The binder covers a largely helical surface of its target, a DUF5675 domain-containing protein. Charged side chains line this surface alongside leucine, phenylalanine and proline, and neighbouring loops add more aromatic rings. The binder is a 77-residue miniprotein with three helices. All structures and binding effects described here are computed predictions, and none has been measured.

Target sequence: MELLARRLWPSQYATVGVLYLDGEMECFILEDVVREVKGAAVETWKIQDQTAIPEGRYRVVIDHSSHFGCDMPHVLDVPGFEGIRIHWGNKAADTDGCLLVGDIRQTDWVGDSRKAYLRLFPKLQEAIARNEEIWLTVRVPLPGE

Starting binder: NEYERLKKHFEEKSLEEIKRYFKRYRQALAQFERLKKAGLLGPPGSDPNSPEPKLAPEIDKEFEEIMDKLYEEFILQ

A model of the two together, with the target as the first chain:
């Protein structure tokens, strides 16, 4: 299963984009401010709790969140970040680098986030039950996109 | 439209896959009730002085009706 978070609407407050699942639009996505400097160590540009994760291709698993006391998607091996999850929320202040899903988009904001999560999460669980790997690519649009 | 997108998704799946999806969906709803009772349904670091966003006033009644309709169409007949 291939998830693509395409960063489309960056601002000084947040980064909004579109989440695709196997090439089809699933929902909108919201992240913190993109501060990444390519080729620089994460500690040189990261502002704690206010920074989007680096661009990359990351494995996603479902494991236990001690904060929520339940299983949730977990984005693995993110350089300079720990505990990165895909979950519900509306704005950058609601997260410290996680990816927030929603069915409605406004400037620096996503809505219907719990609905979008409740629709997405069972699809991720199905892939895991099939022994299918889940990969998340996070990037800006490619040339010509 | 959400009904059409979910219907398309289910048309590509076996009956067994669709049954598992609905089971997981209901389990996730039950988990949201537990989080709500524990005061944990808001995201970490939420601003207590910010107006609570209207996420849907309790998982949109329209969405629940869509899910019930799809259950009838694909599971019950």
């Amino acid at each position: 299963m291939e998830l693509l978070a395409r960063r489309l609407w960056p601002s000084q407050y947040a980064t909004v984009g579109v989440l695709y699942l196997d090439g089809e639009m699933e929902c909108f996505i919201l992240e913190d401010v993109v501060r990444e400097v390519k080729g620089a160590a994460v500690e040189t540009w990261k502002i704690q709790d206010q920074t989007a994760i680096p661009e990359g291709r990351y494995r996603v698993v479902i494991d236990h969140s001690s904060h929520f006391g339940c299983d949730m998607p977990h984005v693995l091996d993110v350089p300079g970040f720990e505990g990165i999850r895909i979950h519900w929320g509306n704005k950058a202040a609601d997260t410290d680098g996680c990816l927030l899903v929603g069915d409605i988009r406004q400037t620096d904001w996503v809505g219907d986030s719990r609905k979008a999560y409740l629709r997405l999460f069972p699809k991720l669980q199905e892939a895991i039950a099939r022994n299918e790997e889940i990969w998340l690519t996070v990037r800006v649009p490619l040339p010509g996109e | 439209n959400e009904y059409e997108r979910l219907k398309k998704h289910f048309e590509e799946k076996s009956l067994e896959e669709i049954k598992r999806y609905f089971k997981r969906y209901r389990q996730a709803l039950a988990q949201f009730e537990r989080l709500k009772k524990a005061g944990l349904l808001g995201p970490p670091g939420s601003d207590p002085n910010s107006p609570e966003p209207k996420l849907a006033p309790e998982i949109d009644k329209e969405f629940e009706e869509i899910m019930d309709k799809l259950y009838e169409e694909f599971i019950l007949q």

Each design is compared with the parent sequence, the best design up to that point. Mutations are always in the binder.

## Design 1

What happens when Tyr21 goes to Trp and Arg24 to Gln, both in helix 2?

The predicted effect is negative. In the parent, Tyr21 hydrogen-bonds to the backbone of target Arg119, and both residues rest against target Pro122 and Glu126. The variant cannot be placed reliably, and neither mutation can be blamed alone.

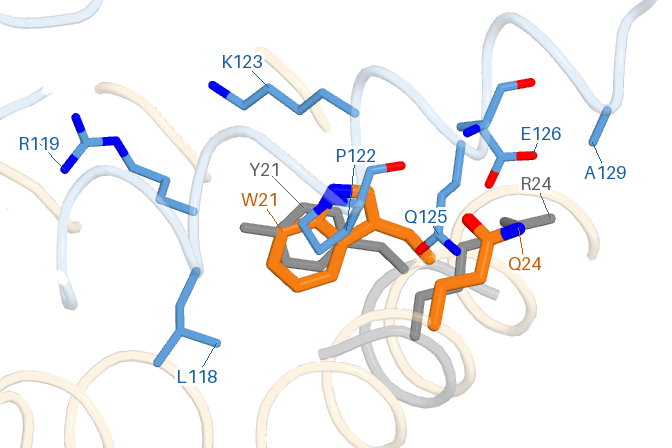
Tyr21 to Trp and Arg24 to Gln near target Pro122 and Glu126, with old side chains gray, new ones orange and target residues blue. Each close-up shows one of several predicted models, with close polar atoms joined by dashes; the discussion ignores those that don't recur across predictions.

## Design 2

How does Ala28 to Phe, in helix 2, fare?

Its predicted effect is strongly negative. Ala28 only grazes target Leu118, and with Phe no dependable binding arrangement emerges. A likely reason is that the helix lies too close to the target here to admit a ring.

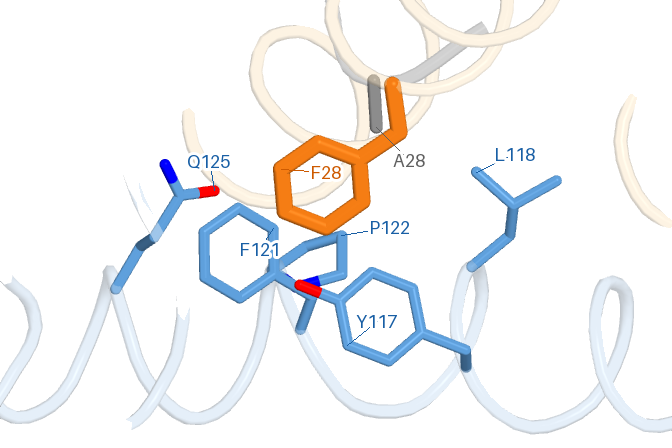
Ala28 to Phe, overlaid on the parent's pose, near target Leu118 and Phe121.

## Design 3

What does Gly45 to Trp do in the loop after helix 2?

The predicted effect is neutral, so the parent sequence stays. Glycine makes no lasting contact, whereas Trp lies against target Ala93 and Asp94. Added contact does not necessarily improve predicted binding.

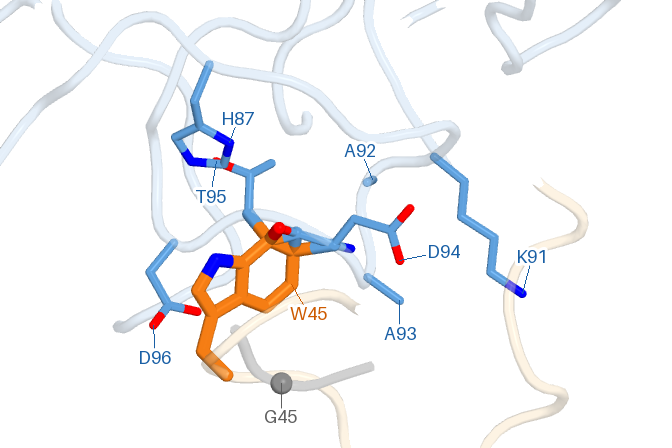
Gly45 to Trp beside target Ala93 and Asp94.

## Design 4

What follows from Glu17 to Lys in helix 2, with Gly42 to Gln in the loop?

The prediction is strongly negative. Glu17 forms a salt bridge with target Arg130, while Gly42 has no regular partner. Lysine could turn that attraction into repulsion, but the variant's placement is uncertain and the loop mutation may contribute.

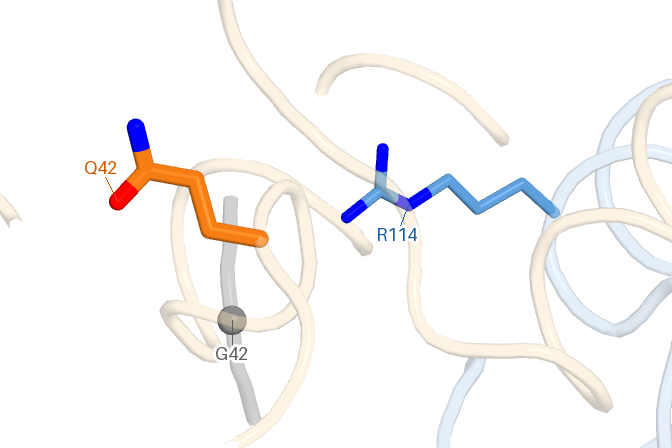
Gly42 to Gln, overlaid on the parent's pose, near target Arg114.

## Design 5

How does Tyr21 to His compare with the parent sequence?

It is neutral in the prediction and is not kept. This helix 2 position gives up its hydrogen bond to the backbone of target Arg119, but His still meets target Pro122 and hydrogen-bonds to target Glu126. The smaller polar ring seems to trade one interaction for another.

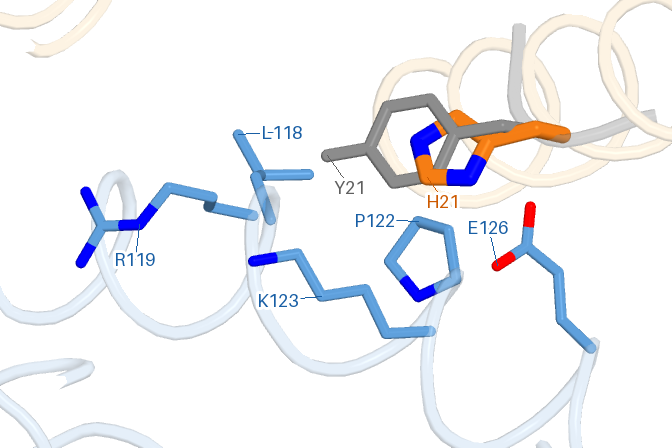
Tyr21 to His among target Arg119, Pro122 and Glu126.

## Design 6

What comes of Gln31 to Met and Phe32 to Ile in helix 2?

Together they have a strongly negative predicted effect. Gln31 touches target Cys70, and Phe32 nestles among target Trp88, Arg114, Tyr117 and Leu118. The variant has no convincing fit. Ile, short and branched near the backbone, may fill that site poorly, though it is not tested alone.

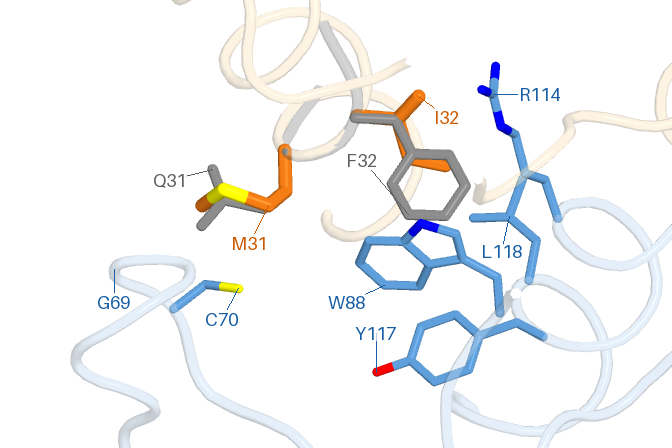
Gln31 to Met and Phe32 to Ile, overlaid on the parent's pose, near target Cys70 and Trp88.

## Design 7

What about Leu29 to Ala in helix 2, Gly42 to Pro in the loop and Pro53 to Tyr in helix 3?

The predicted effect is positive, and all three enter the parent sequence. Position 29 still brushes target Leu118, position 53 still brushes target Asn90, and position 42 remains without a steady partner. These contacts do not explain the gain.

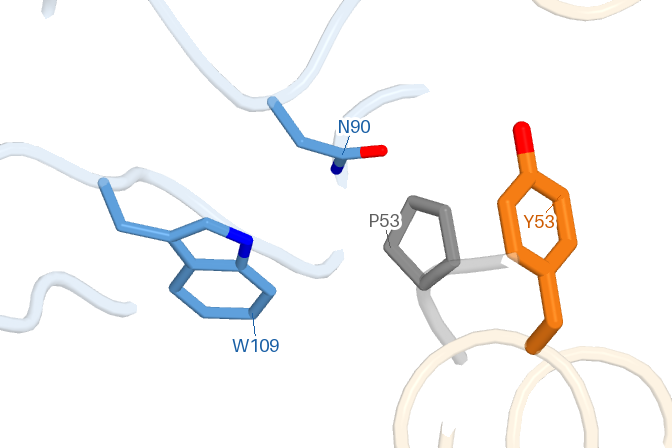
Pro53 to Tyr near target Asn90 and Trp109.

## Design 8

How do Tyr25 to Ala and Ala29 to Trp in helix 2 combine with Gly45 to Tyr in the loop?

The predicted result is strongly negative. Tyr25 leans on target Leu118, which Ala29 just reaches, and the variant cannot be positioned with confidence. Lost packing or crowding in the helix seems likelier than trouble at position 45, which tolerates Trp.

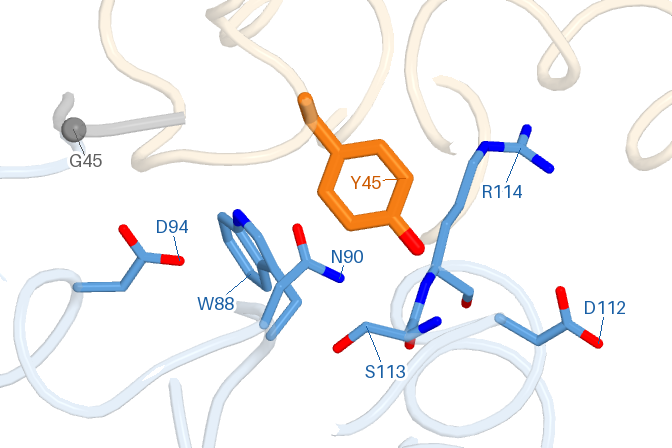
Gly45 to Tyr, overlaid on the parent's pose, near target Asn90 and Asp94.

## Design 9

What does Pro57 to Glu do in helix 3?

It has a positive predicted effect and is carried forward. Proline makes no stable contact, while Glu forms a salt bridge with target Arg114. Charge pairing may explain the gain, and removing a proline may also steady the helix.

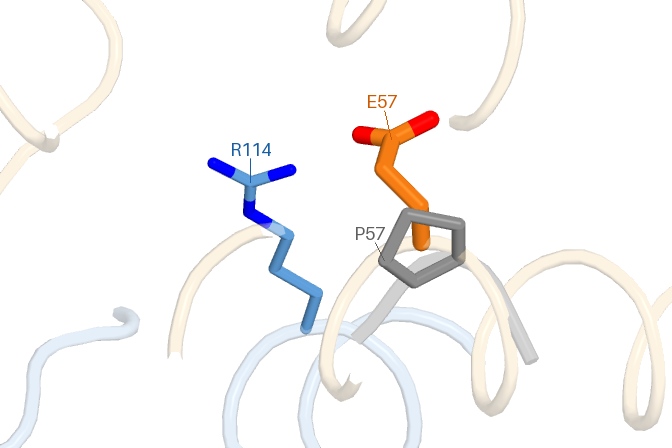
Pro57 to Glu beside target Arg114.

## Design 10

How does Asp60 to Val, also in helix 3, turn out?

The predicted effect is neutral, and Asp stays. Val loses the salt bridge to target Arg114 but still touches that residue, and binder Phe63 gains contact with target Leu118. Binder Glu57 may make this second acid dispensable.

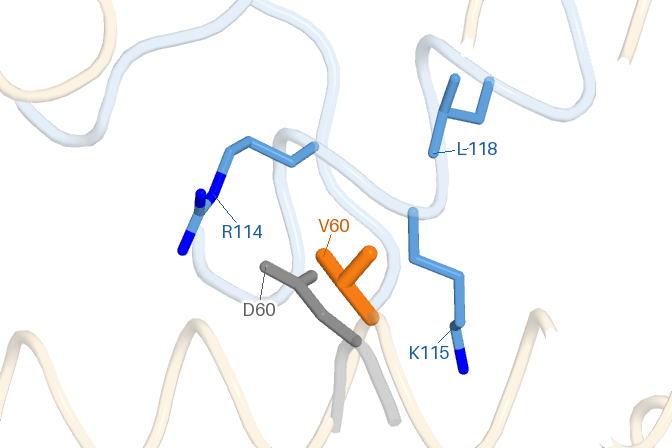
Asp60 to Val near target Arg114 and Leu118.

## Design 11

What results from Arg24 to Tyr and Phe32 to Met in helix 2?

The prediction is positive, and both join the parent sequence. Tyr24 gives up a salt bridge to target Glu126 but still lies along target Pro122, Gln125 and Glu126. Met32 keeps the partners of Phe, and binder Ala28 now meets target Phe121. The helix may settle more snugly, though neither mutation can take sole credit.

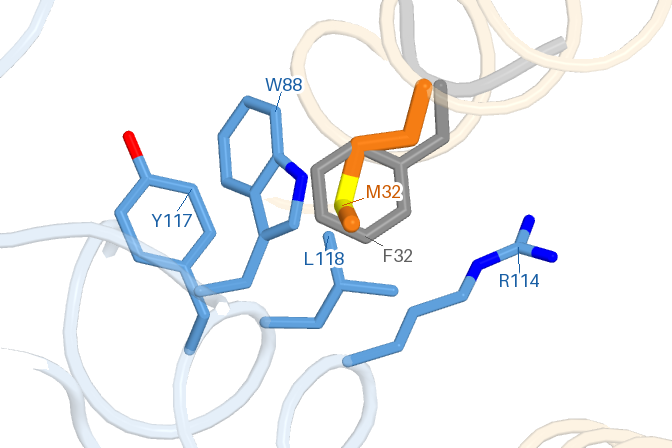
Phe32 to Met among target Trp88, Arg114, Tyr117 and Leu118.

## Design 12

What if each helix changes, with Glu2 to Phe, Ile18 to Lys and Ile59 to Leu?

A strongly negative effect is predicted. Phe2 touches target Lys115 and Arg119 but cannot form the salt bridges that Glu makes with them, and binder Leu6 loses contact with the same arginine. Position 18 still has no steady partner, and position 59 stays against target Asp112. Lost charge pairing is a plausible cause, although Lys18 could also disturb the fold.

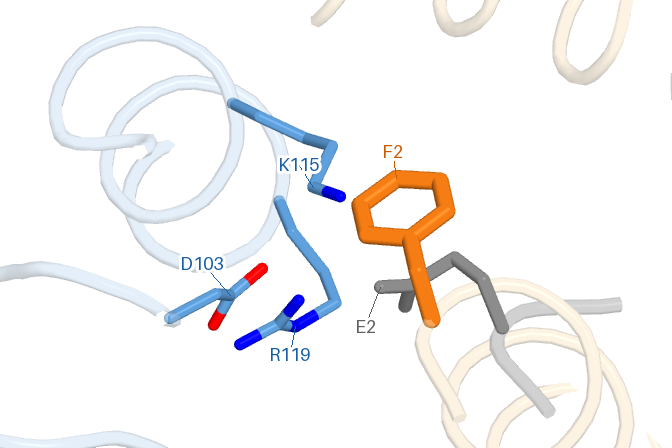
Glu2 to Phe near target Asp103, Lys115 and Arg119.

## Design 13

What is the effect of Lys8 to Gln in helix 1?

It is predicted to be neutral, leaving the parent sequence unchanged. Neither side chain engages the target consistently here, which probably explains the indifference.

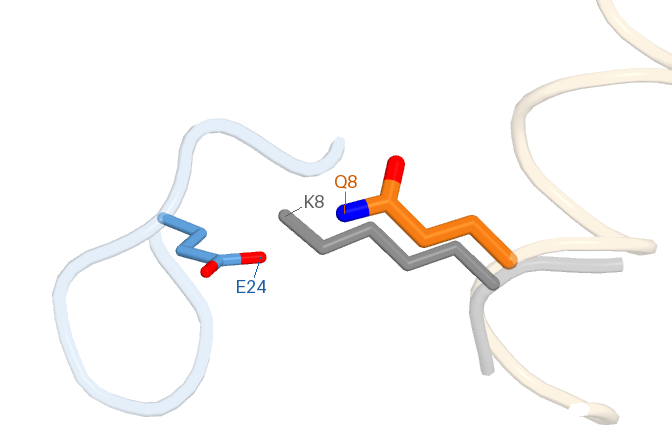
Lys8 to Gln near target Glu24.

## Design 14

How do Tyr24 to Phe and Glu33 to Asp in helix 2 fare with Phe63 to Ile in helix 3?

Their predicted effect is negative. Phe24 keeps the same neighbours, and Asp33 gains a salt bridge to target Arg114. However, position 63 loses touch with target Arg119, binder Glu2 loses its salt bridge to target Lys115, and binder Arg5 no longer hydrogen-bonds to the backbone of target Glu26. These losses may outweigh the new pairing.

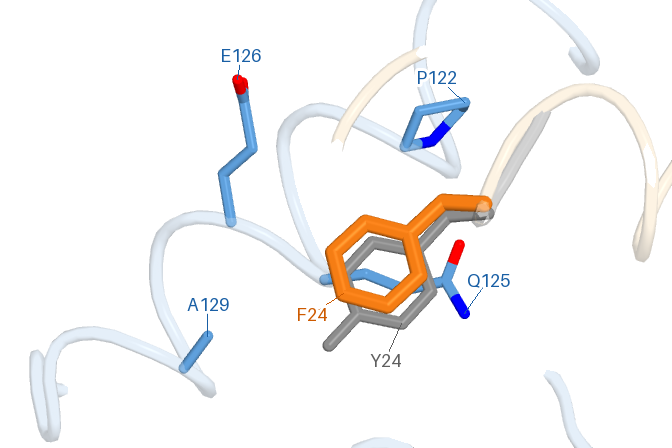
Tyr24 to Phe beside target Pro122, Gln125 and Glu126.

## Design 15

What happens with Glu2 to Asp, Ala29 to Phe and Phe63 to Arg, one in each helix?

The predicted effect is strongly negative. In the parent, Glu2 and Phe63 both meet target Lys115 and Arg119, while Ala29 skims target Leu118. Arg63 could be repelled, Asp2 could fall short or Phe29 could crowd, but no reliable complex is available to decide.

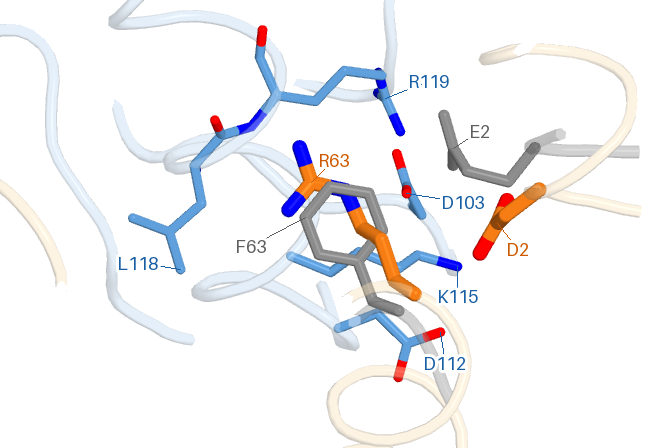
Phe63 to Arg and Glu2 to Asp, overlaid on the parent's pose, near target Lys115 and Arg119.

## Design 16

What do Ala28 to Trp and Met32 to Ile do in helix 2?

They are strongly negative in the prediction. Ala28 sits against target Phe121 and Met32 reaches target Trp88 and its neighbours, whereas the variant finds no clear position. This echoes designs 2 and 6, so either bulk at 28 or branching at 32 may be responsible.

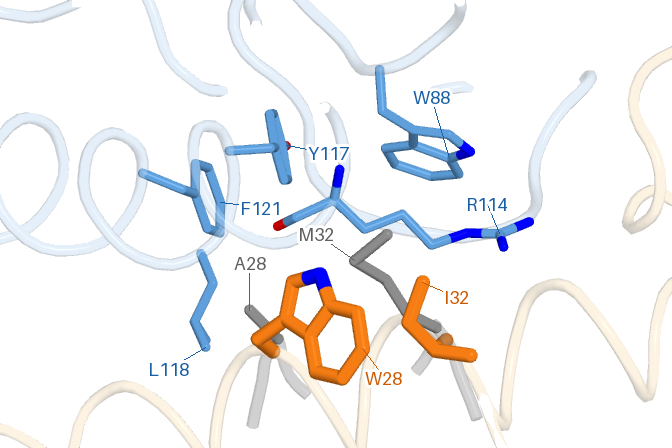
Ala28 to Trp and Met32 to Ile near target Trp88, Leu118 and Phe121.

## Design 17

How does Glu33 to Ile in helix 2 work out with Asp60 to Thr in helix 3?

The pair has a neutral predicted effect and is set aside. Position 33 has no persistent contact either way, and Thr60 loses the salt bridge to target Arg114. New contacts, including a backbone hydrogen bond from binder Leu41 to target Trp88, may compensate.

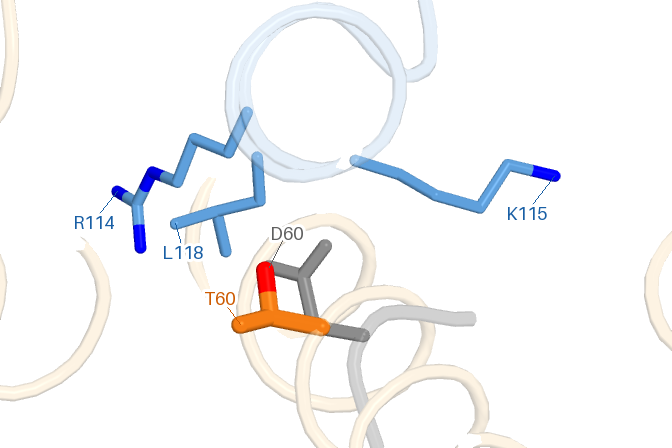
Asp60 to Thr near target Arg114 and Leu118.

## Design 18

What follows from Tyr21 to Lys and Met32 to Trp in helix 2, plus Leu41 to Met in the loop?

The predicted outcome is strongly negative. Tyr21 lies against target Pro122 and Lys123, and both Met32 and Leu41 touch target Trp88. Lys21 may face like charges and Trp32 may be too large, but without a trustworthy placement the cause remains open.

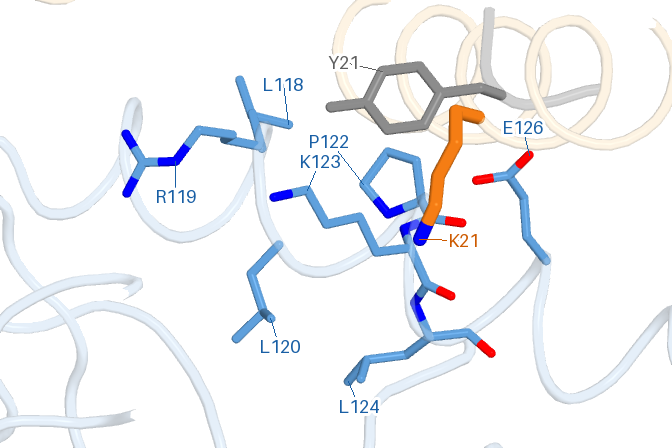
Tyr21 to Lys, overlaid on the parent's pose, near target Arg119, Pro122 and Lys123.

## Design 19

What does Leu41 to Phe do in the loop?

The predicted effect is positive, and the mutation is kept. Leu touches target Trp88, while Phe also reaches target Arg114. Its broad ring probably suits the flat groups of tryptophan and arginine, outweighing losses such as the contact between binder Met32 and target Tyr117.

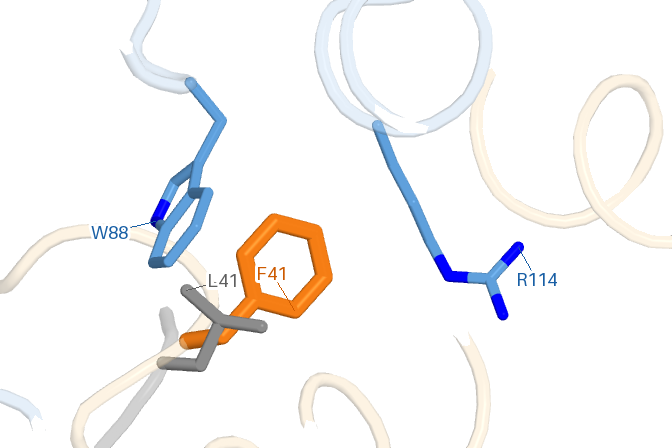
Leu41 to Phe beside target Trp88 and Arg114.

## What this target wants

Design 19 is the best overall, with predicted binding far better than that of the start. It carries Arg24 to Tyr, Leu29 to Ala, Phe32 to Met, Leu41 to Phe, Gly42 to Pro, Pro53 to Tyr and Pro57 to Glu.

Final binder: NEYERLKKHFEEKSLEEIKRYFKYYRQAAAQMERLKKAGLFPPPGSDPNSPEYKLAEEIDKEFEEIMDKLYEEFILQ

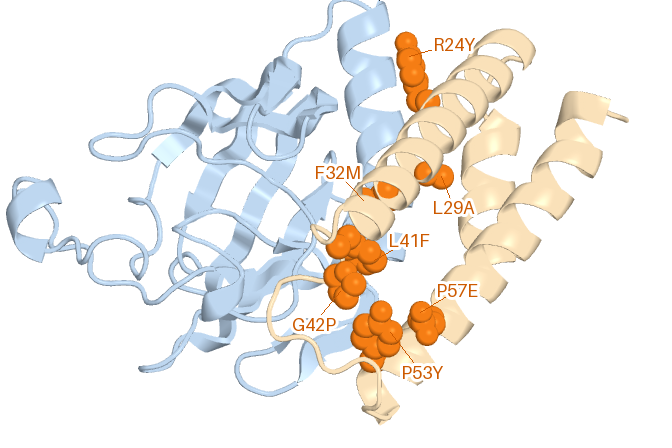
The whole final complex, with the target pale blue, the binder pale orange and side chains that differ from the start as orange spheres.

The predictions favor an interface centred on binder helix 2. Rings at 21, 24 and 25 cover the target helix from Leu118 to Glu126, with Tyr or His serving at 21. A small Ala at 28 fits against target Phe121. Around target Trp88 and Arg114, the favored binder residues are Met or Phe at 32 and Phe at 41.

Beside this core, the predictions favor Glu at binder position 2 and Phe at 63, both facing target Lys115 and Arg119. Glu at 57 also helps, although its salt bridge to target Arg114 is not evident in the final complex. Binder positions 8, 45 and 60 tolerate change without benefit.

The clearest thing to avoid is bulk at binder position 28. Ile or Trp at 32, large rings at 29, loss of Glu2 or Tyr25, and positive charge at 17, 21 or 63 also look unfavorable for predicted binding, though each appears only alongside other mutations.